Shaping a minibinder for 7-carboxy-7-deazaguanine synthase

The target was 7-carboxy-7-deazaguanine synthase (QueE) from Hyperthermus butylicus.

Target sequence: MSRSARRKTSALNTVLRVVEVFASIQGEGPFTGTYSVFVRLAGCNLRCPFCDTRYAWSLEAGKPLGVEELVEEIARYEPSLVVITGGEPLLQRHPLNSLVEGLESLGLRVQLETNGILPAPARDEQLWRVYHVVSPKDVPVRVPGAKLHPSWVDYARATGRAWFKFLVANEQHVREVAEYVAKLGIPRSRVYIMPLTPEKLDMKELLELHSRIASLAVKWRLNFSPRLHLLVQLP

Starting binder: SDEFKKRFEEVVRKMEELIRRYEETGDEKYLEEALRLAEEAVRLARESGDPELISYALNLLSIALLLLYELTGDPSFLEEADRVLEEAMKIWEEH

Backbone model:
């Protein structure tokens, strides 16, 4: 079996490298509070120092699963939302489009989480029709090599199905976000600021950080994203 | 300079188009050429001496390598992707 035939078989069988599938609450962004099934895909094109899912960085961290099997597993949870996250899910774009097709055929609502370095969906992709929460890592946190692909702004404008979520620790970060989104033409209604949580905070510190960032969101007329799952101690 | 930046941007645009064609066709040839262009982007970035440009080019190179690992199963692509991502972090930290 040639290398080409092996690759063709993988794409045709539509296999994803999956780290974990679990039920929880969407704790971040526009769908905060929604009963969700999370599908964490392996592989990431960034090494963010604040990443809380480092175990998903390597593509080898994922178990190969067929898309049809995965759809059936997800459906058994009866989710109100399917959250596809990772790593960076768009590294597995082809089988991801097949997963989205399967989930949509069952009437399941899908949200993708992405760092936005790879381009936004094209009109002929199944991903075009789902929701996206884009978390740029170039501003204010300045992760090396992170650059938001400009197509995400065009996609958000054309479809209304993308929001932009930024990690912030203080008001200077919020100012940088405000300047960044204004320059790109991203309306404030599509922008969330979220606390940049250090690896180890006790609950009091976590609440104080949430309070401070929420107050800044009001001051700057931006949406606030909690990390609700951390506050309520869910995965 | 401005000319290096324009050349770099053109190389990146072409690389992204090749990745899109690979995603549409499954033809390894497009991804192999995208890798070559990502390597050229790194060379151009290093010539510029700009740490931000170098880190960005290394990120682009990691994408091509990770896609080649997914396509071929050859662990050397994964190992190299890890190395270039570590280099990007090191350059930034020294900055």
């Amino acid at each position: 079996m040639s290398r080409s035939a092996r690759r063709k078989t993988s794409a045709l069988n539509t296999v994803l490298r999956v780290v974990e599938v679990f039920a929880s609450i969407q704790g971040e962004g526009p769908f905060t509070g929604t009963y969700s099934v999370f599908v964490r895909l392996a592989g990431c094109n960034l090494r963010c120092p604040f990443c809380d899912t480092r175990y998903a960085w390597s593509l080898e961290a994922g178990k190969p699963l067929g898309v049809e099997e995965l759809v059936e597993e997800i459906a058994r949870y009866e989710p109100s939302l399917v959250v596809i996250t990772g790593g960076e899910p768009l590294l597995q774009r082809h089988p991801l489009n097949s997963l989205v097709e399967g989930l949509e055929s069952l009437g399941l609502r899908v949200q993708l989480e992405t760092n936005g370095i790879l381009p936004a969906p094209a009109r002929d992709e199944q991903l075009w029709r789902v929701y996206h929460v884009v978390s740029p890592k170039d501003v204010p946190v300045r992760v090396p090599g992170a650059k938001l692909h400009p197509s995400w702004v065009d996609y958000a404008r054309a479809t209304g199905r993308a929001w932009f979520k930024f990690l912030v620790a203080n008001e200077q970060h919020v100012r940088e976000v405000a300047e960044y989104v204004a320059k790109l033409g991203i309306p404030r209604s599509r922008v969330y600021i979220m606390p940049l949580t250090p690896e180890k905070l006790d609950m009091k510190e976590l609440l104080e950080l949430h309070s401070r960032i929420a107050s800044l969101a009001v001051k700057w007329r931006l949406n606030f994203s909690p990390r609700l799952h951390l506050l309520v101690q869910l995965p | 300079s401005d000319e290096f930046k324009k050349r770099f941007e053109e190389v990146v645009r072409k690389m992204e188009e090749l990745i899109r064609r690979y995603e549409e066709t499954g033809d390894e040839k497009y991804l192999e050429e995208a890798l070559r262009l990502a390597e050229e982007a790194v060379r151009l970035a290093r010539e510029s001496g700009d740490p931000e440009l170098i880190s960005y080019a290394l990120n682009l190179l990691s994408i091509a390598l990770l896609l080649l690992y997914e396509l071929t199963g050859d662990p050397s692509f994964l190992e190299e992707a890890d190395r270039v991502l570590e280099e990007a972090m090191k350059i930034w930290e020294e900055h």

All structures and effects on binding described here were computed predictions, not measurements.

1. The first candidate made five binder substitutions: Glu16→Leu, Leu68→Trp, Ser76→Glu, Phe77→Tyr and Met89→Trp. Glu16 had grazed target His149, Met89 had rested on target Arg47, Pro49 and Pro144, and the others had no lasting contact. Following these changes, predicted binding was greatly enhanced, and all were kept. Leu16 brushed target Leu118, Pro119 and His149, Trp89 covered target Pro49, Val143 and Pro144, and binder Arg20 gained salt bridges to target Asp124 and Glu125. A broad ring plausibly suited the prolines, though no substitution could be credited alone.

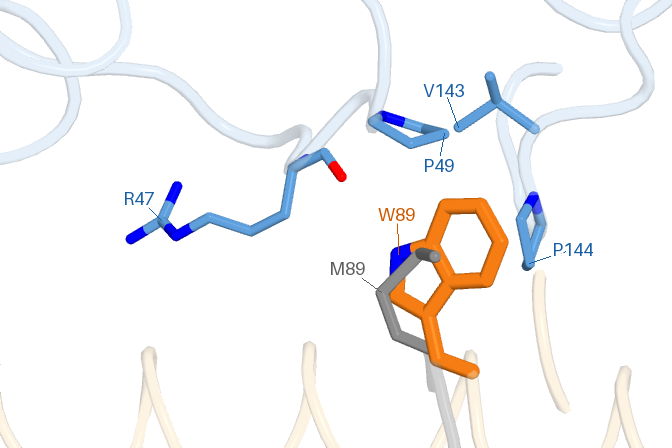
Met89→Trp beside target Arg47, Pro49, Val143 and Pro144, with the old side chain gray, the new one orange and target residues blue. Only one of the repeated predictions is pictured each time, with dashes for its possible hydrogen bonds; the discussion ignores those that don't recur across predictions.

2. Next came Tyr56→Glu, Glu70→Leu and Leu71→Lys. Tyr56 had leaned on target Lys147, Glu70 had formed a salt bridge with target Arg17, and Leu71 had no steady partner. In the model, the binder appeared about as good as before, so the changes were set aside. Glu56 only skimmed target Gly145 and Lys147, while Leu70 met target Leu59, perhaps offsetting the lost bridge with nonpolar contact.

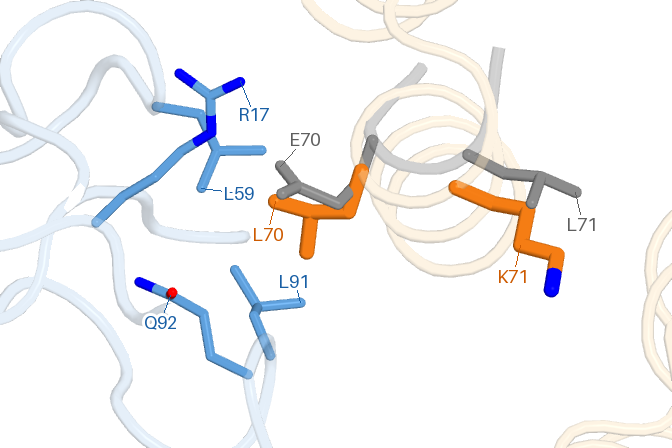
Glu70→Leu and Leu71→Lys with target Arg17, Leu59, Leu91 and Gln92.

3. Leu16→Glu and Leu66→Phe replaced, respectively, a light contact with target Leu118, Pro119 and His149 and a firmer one with target Leu59. The prediction was severely impaired binding, and both were dropped. The binder docked differently, with Glu16 paired to target Arg47 and Phe66 against target Pro49 and Phe50. Added charge or bulk may have fitted poorly against the target's leucines.

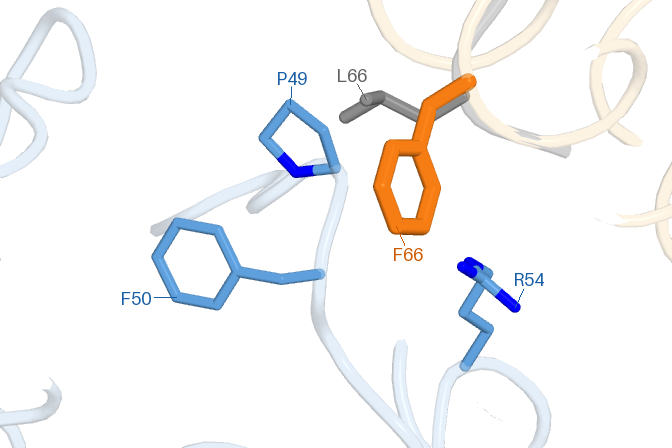
Leu66→Phe with target Pro49, Phe50 and Arg54, the old binder overlaid on the new pose.

4. This candidate combined Leu16→His, Ile63→Trp, Leu78→Thr and Leu85→Asn. On the target, Leu16 had grazed the Pro119 area, Ile63 had touched Asn45, Leu91 and Leu118, Leu78 had met Glu60, and Leu85 had lain against Asn45 and Arg47. When these entered the best design so far, predicted binding weakened sharply, and they were discarded. No reliable binding arrangement emerged, so crowding at position 63 and lost nonpolar surface remained guesses.

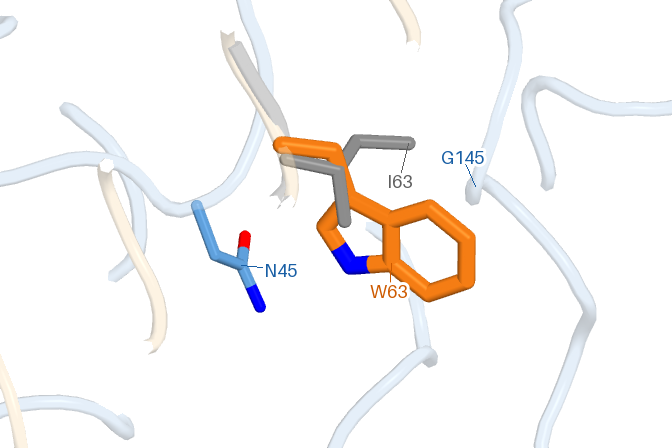
Ile63→Trp with target Asn45 and Gly145, the old binder overlaid on the new pose.

5. Asn59→Thr, Ala88→Tyr and Trp92→Gln came together. Asn59 had hydrogen-bonded to target Asn45 at both backbone and side chain, Ala88 had grazed target Pro144, and Trp92 had engaged target Arg142 and Pro144. The target was expected to be bound far worse than by the best design so far, and none was kept. Tyr88 reached target Leu46, Arg47 and Pro144, but the binder shifted, Thr59 held target Asn45 by the backbone only, and binder Arg20 lost its salt bridges. The larger residue at 88 may have displaced the binder.

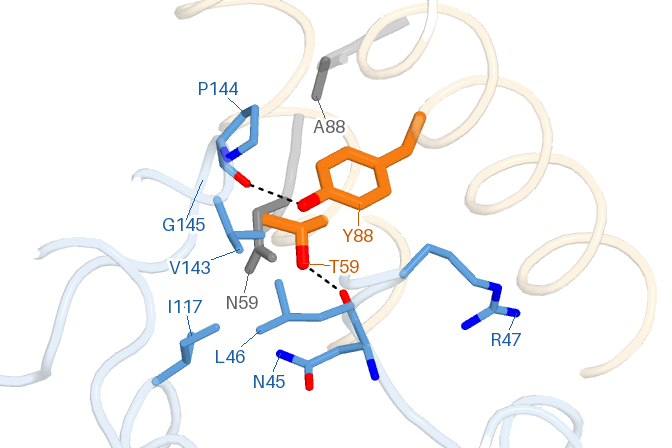
Asn59→Thr and Ala88→Tyr with target Asn45, Leu46, Arg47, Pro144 and Gly145.

6. Tyr56→Glu, Glu70→Leu and Leu71→Lys returned alongside Ser62→Asn. Ser62 had lightly touched target Asn45, while Tyr56 and Glu70 had met target Lys147 and Arg17. The set made predicted binding stronger and was carried forward. Glu56 formed a salt bridge with target Lys147, Leu70 met target Leu59, and binder Glu52 paired with target Arg142. Only Asn62 distinguished this from candidate 2, yet it too merely grazed target Asn45, so its benefit may have been indirect.

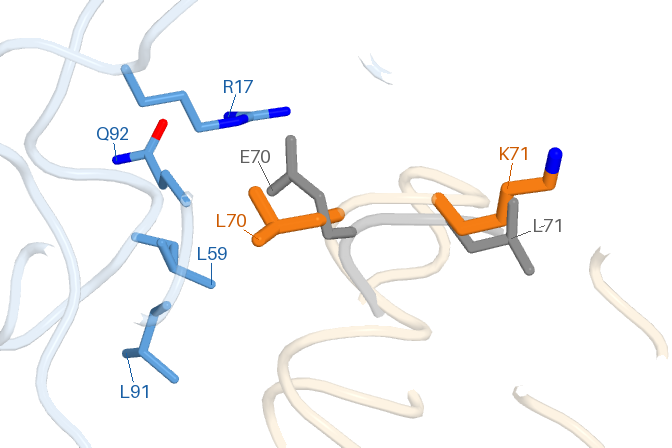
Glu70→Leu and Leu71→Lys with target Arg17, Leu59, Leu91 and Gln92.

7. Glu23→Tyr, Glu24→Arg and Leu78→Arg followed. Glu23 had contacted target Arg93 and His94, Glu24 had sat near the similarly charged target Asp124, and Leu78 had touched target Glu60. After these substitutions, predicted binding was reduced, and they were dropped. Both arginines formed salt bridges with those acids, but binder Glu52, Asn59 and Ile63 lost interactions with target Arg142, Asn45 and Leu91, respectively, which possibly outweighed the gains.

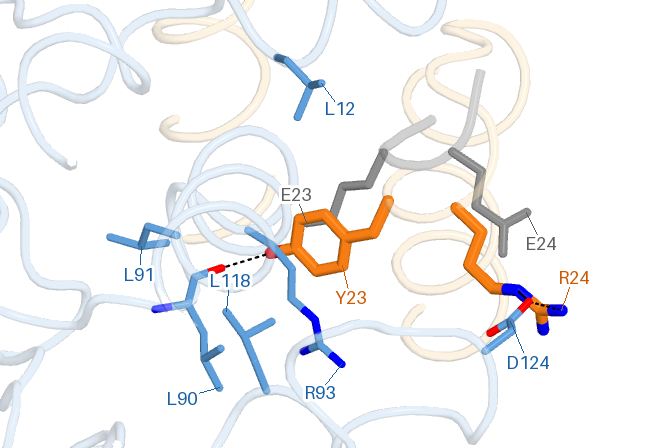
Glu23→Tyr and Glu24→Arg with target Leu90, Arg93 and Asp124.

8. The next set was Leu16→Tyr, Tyr22→Leu, Leu85→Tyr and Trp92→Gln. Leu16 had skimmed the target's Pro119 area, Tyr22 had no steady partner, Leu85 had met target Asn45 and Arg47, and Trp92 had covered target Arg142 and Pro144. In the model, this left the binder worse at binding, so nothing was kept. The new tyrosines hydrogen-bonded to the target backbone, but binder Asn59 lost its bonds to target Asn45, perhaps a poor trade.

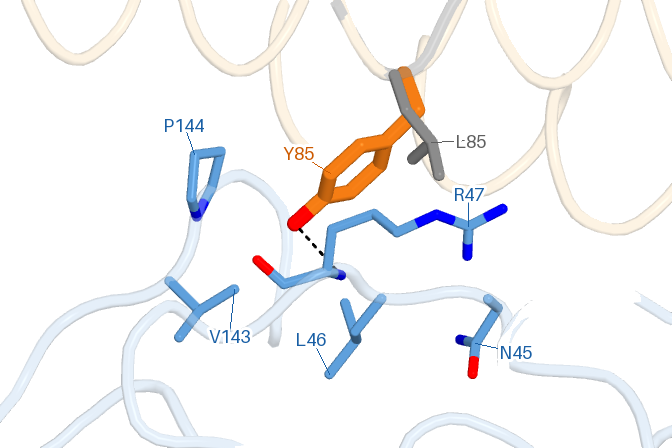
Leu85→Tyr with target Asn45, Leu46, Arg47, Val143 and Pro144.

9. Ile19→Phe and Glu24→Arg changed a residue without stable target contact and the acid near target Asp124. The model reported essentially unaltered binding, and the pair was set aside. Phe19 brushed target Leu118, and Arg24 bridged to target Asp124. Salt bridges compete with water, which might explain the lack of gain.

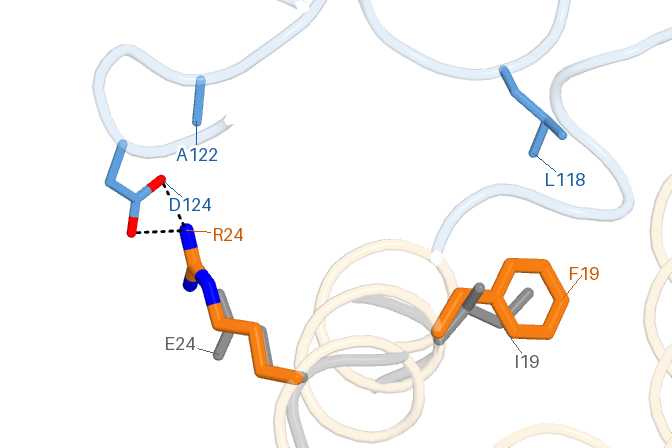
Glu24→Arg and Ile19→Phe with target Leu118, Ala122 and Asp124.

10. Leu16→Glu and Ala88→Thr altered light contacts around target Pro119 and Pro144, respectively. When they were introduced, predicted binding fell steeply, and both were rejected. The binder could not be placed with confidence. As in candidate 3, a charge near target Leu118 and Pro119 was a suspect, but Thr88 could also have been responsible.

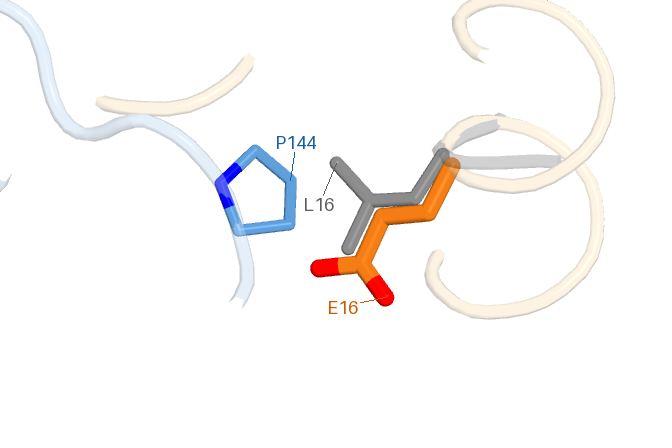
Leu16→Glu with target Pro144, the old binder overlaid on the new pose.

11. Glu23→Phe, Glu24→Arg and Leu67→Met were tried together. Glu23 had met target Arg93 and His94, Glu24 had neighbored target Asp124, and Leu67 had grazed target Leu91. The target was expected to be bound less well than by the best design so far, which stayed in place. Phe23 spread across target Arg93, His94, Asn97 and Glu125, but binder Asn59 and Ile63 lost the same interactions as in candidate 7. A ring at 23 may have disturbed the binder's seating.

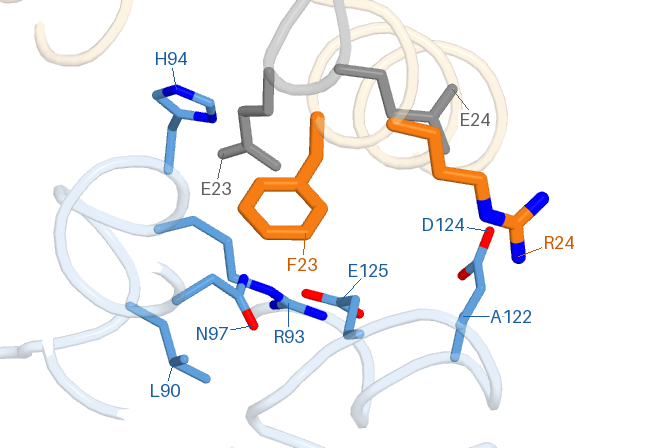
Glu23→Phe and Glu24→Arg with target Arg93, His94, Asn97, Asp124 and Glu125.

12. Ile19→Phe and Glu24→Arg reappeared with Arg13→Glu, Glu56→Gln and Leu60→Met. Glu24 had sat near target Asp124, Glu56 had paired with target Lys147, and the rest lacked steady contacts. The combination made predicted binding slightly stronger and was kept. Glu13 hydrogen-bonded to target His149, Arg24 paired with target Asp124, and Met60 brushed target Ile117, while Gln56 gave up the salt bridge. Comparison with candidate 9 suggested that the small gain involved positions 13, 56 or 60.

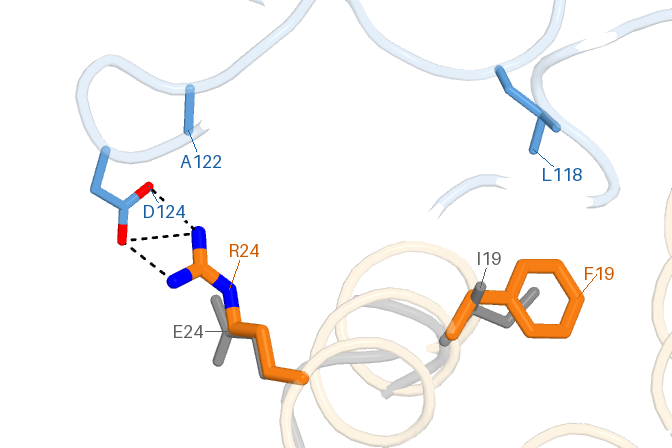
Glu24→Arg and Ile19→Phe with target Leu118, Ala122 and Asp124.

13. Arg20→Ser removed a side chain that had bridged to target Glu125 while lying against the positively charged target Arg93. Following this substitution, predicted binding was about the same, and Arg20 stayed. Ser20 made no lasting contact, so losing an attraction and a repulsion together may have evened out.

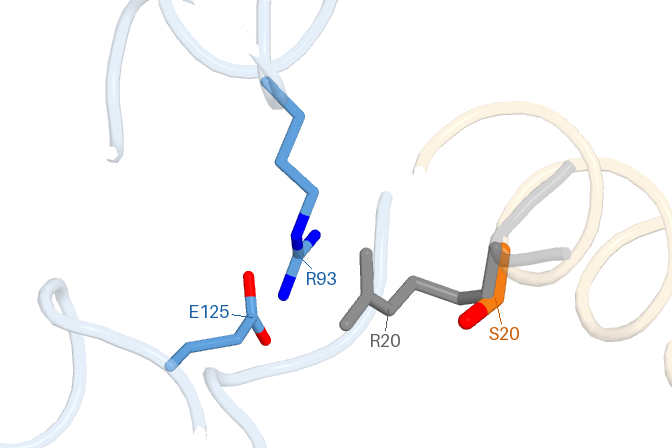
Arg20→Ser with target Arg93 and Glu125.

14. Arg20→Asp reversed the charge beside target Arg93 and Glu125. In the model, the binder appeared no better or worse, and Arg20 again stayed. Asp20 held neither target residue, suggesting that this position contributed little overall.

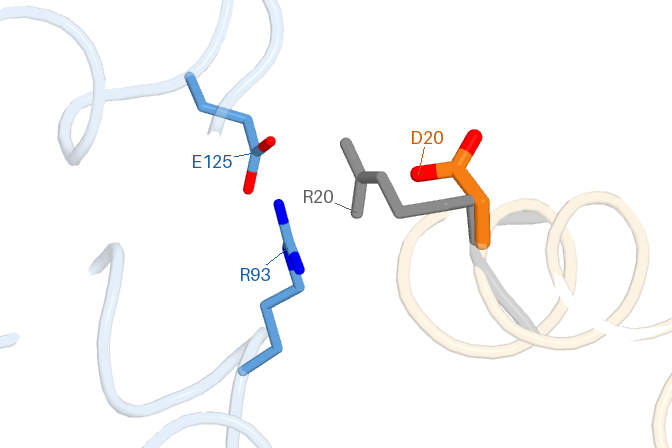
Arg20→Asp with target Arg93 and Glu125.

Candidate 12, built on candidates 1 and 6, was the best overall. It had a confidently modelled interface and was predicted to bind far better than the starting design.

Final binder: SDEFKKRFEEVVEKMLELFRRYERTGDEKYLEEALRLAEEAVRLARESGDPELISQALNMLNIALLLWYLKTGDPEYLEEADRVLEEAWKIWEEH

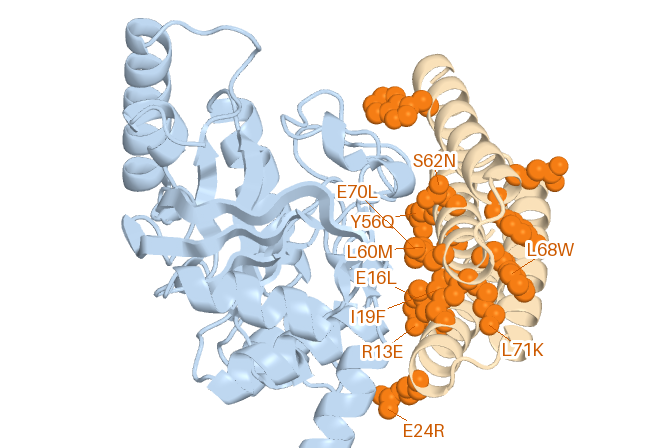
The final complex, with the target pale blue, the binder pale orange and side chains that differ from the start as orange spheres.

The predictions favored aliphatic binder residues at 63, 66 and 70 against the target's Leu59, Leu91 and Leu118, with binder Asn59 hydrogen-bonding to target Asn45 and binder Asn62 nearby. They also favored designs with tryptophans at 89 and 92 over the target's Pro49 and Pro144 region, and with binder Leu85 and Asp82 beside target Arg47. Leucine looked preferable at binder position 16, although it was never changed alone. Charge pairing mattered less consistently: binder Arg20 was replaceable, and binder Arg24 brought no clear gain.

The predictions disfavored combinations that put polar residues at binder position 16, rings at 23, 63 or 66, or larger residues at 88. Above all, designs that gained contacts elsewhere while loosening binder Asn59's hold on target Asn45 were predicted to bind worse.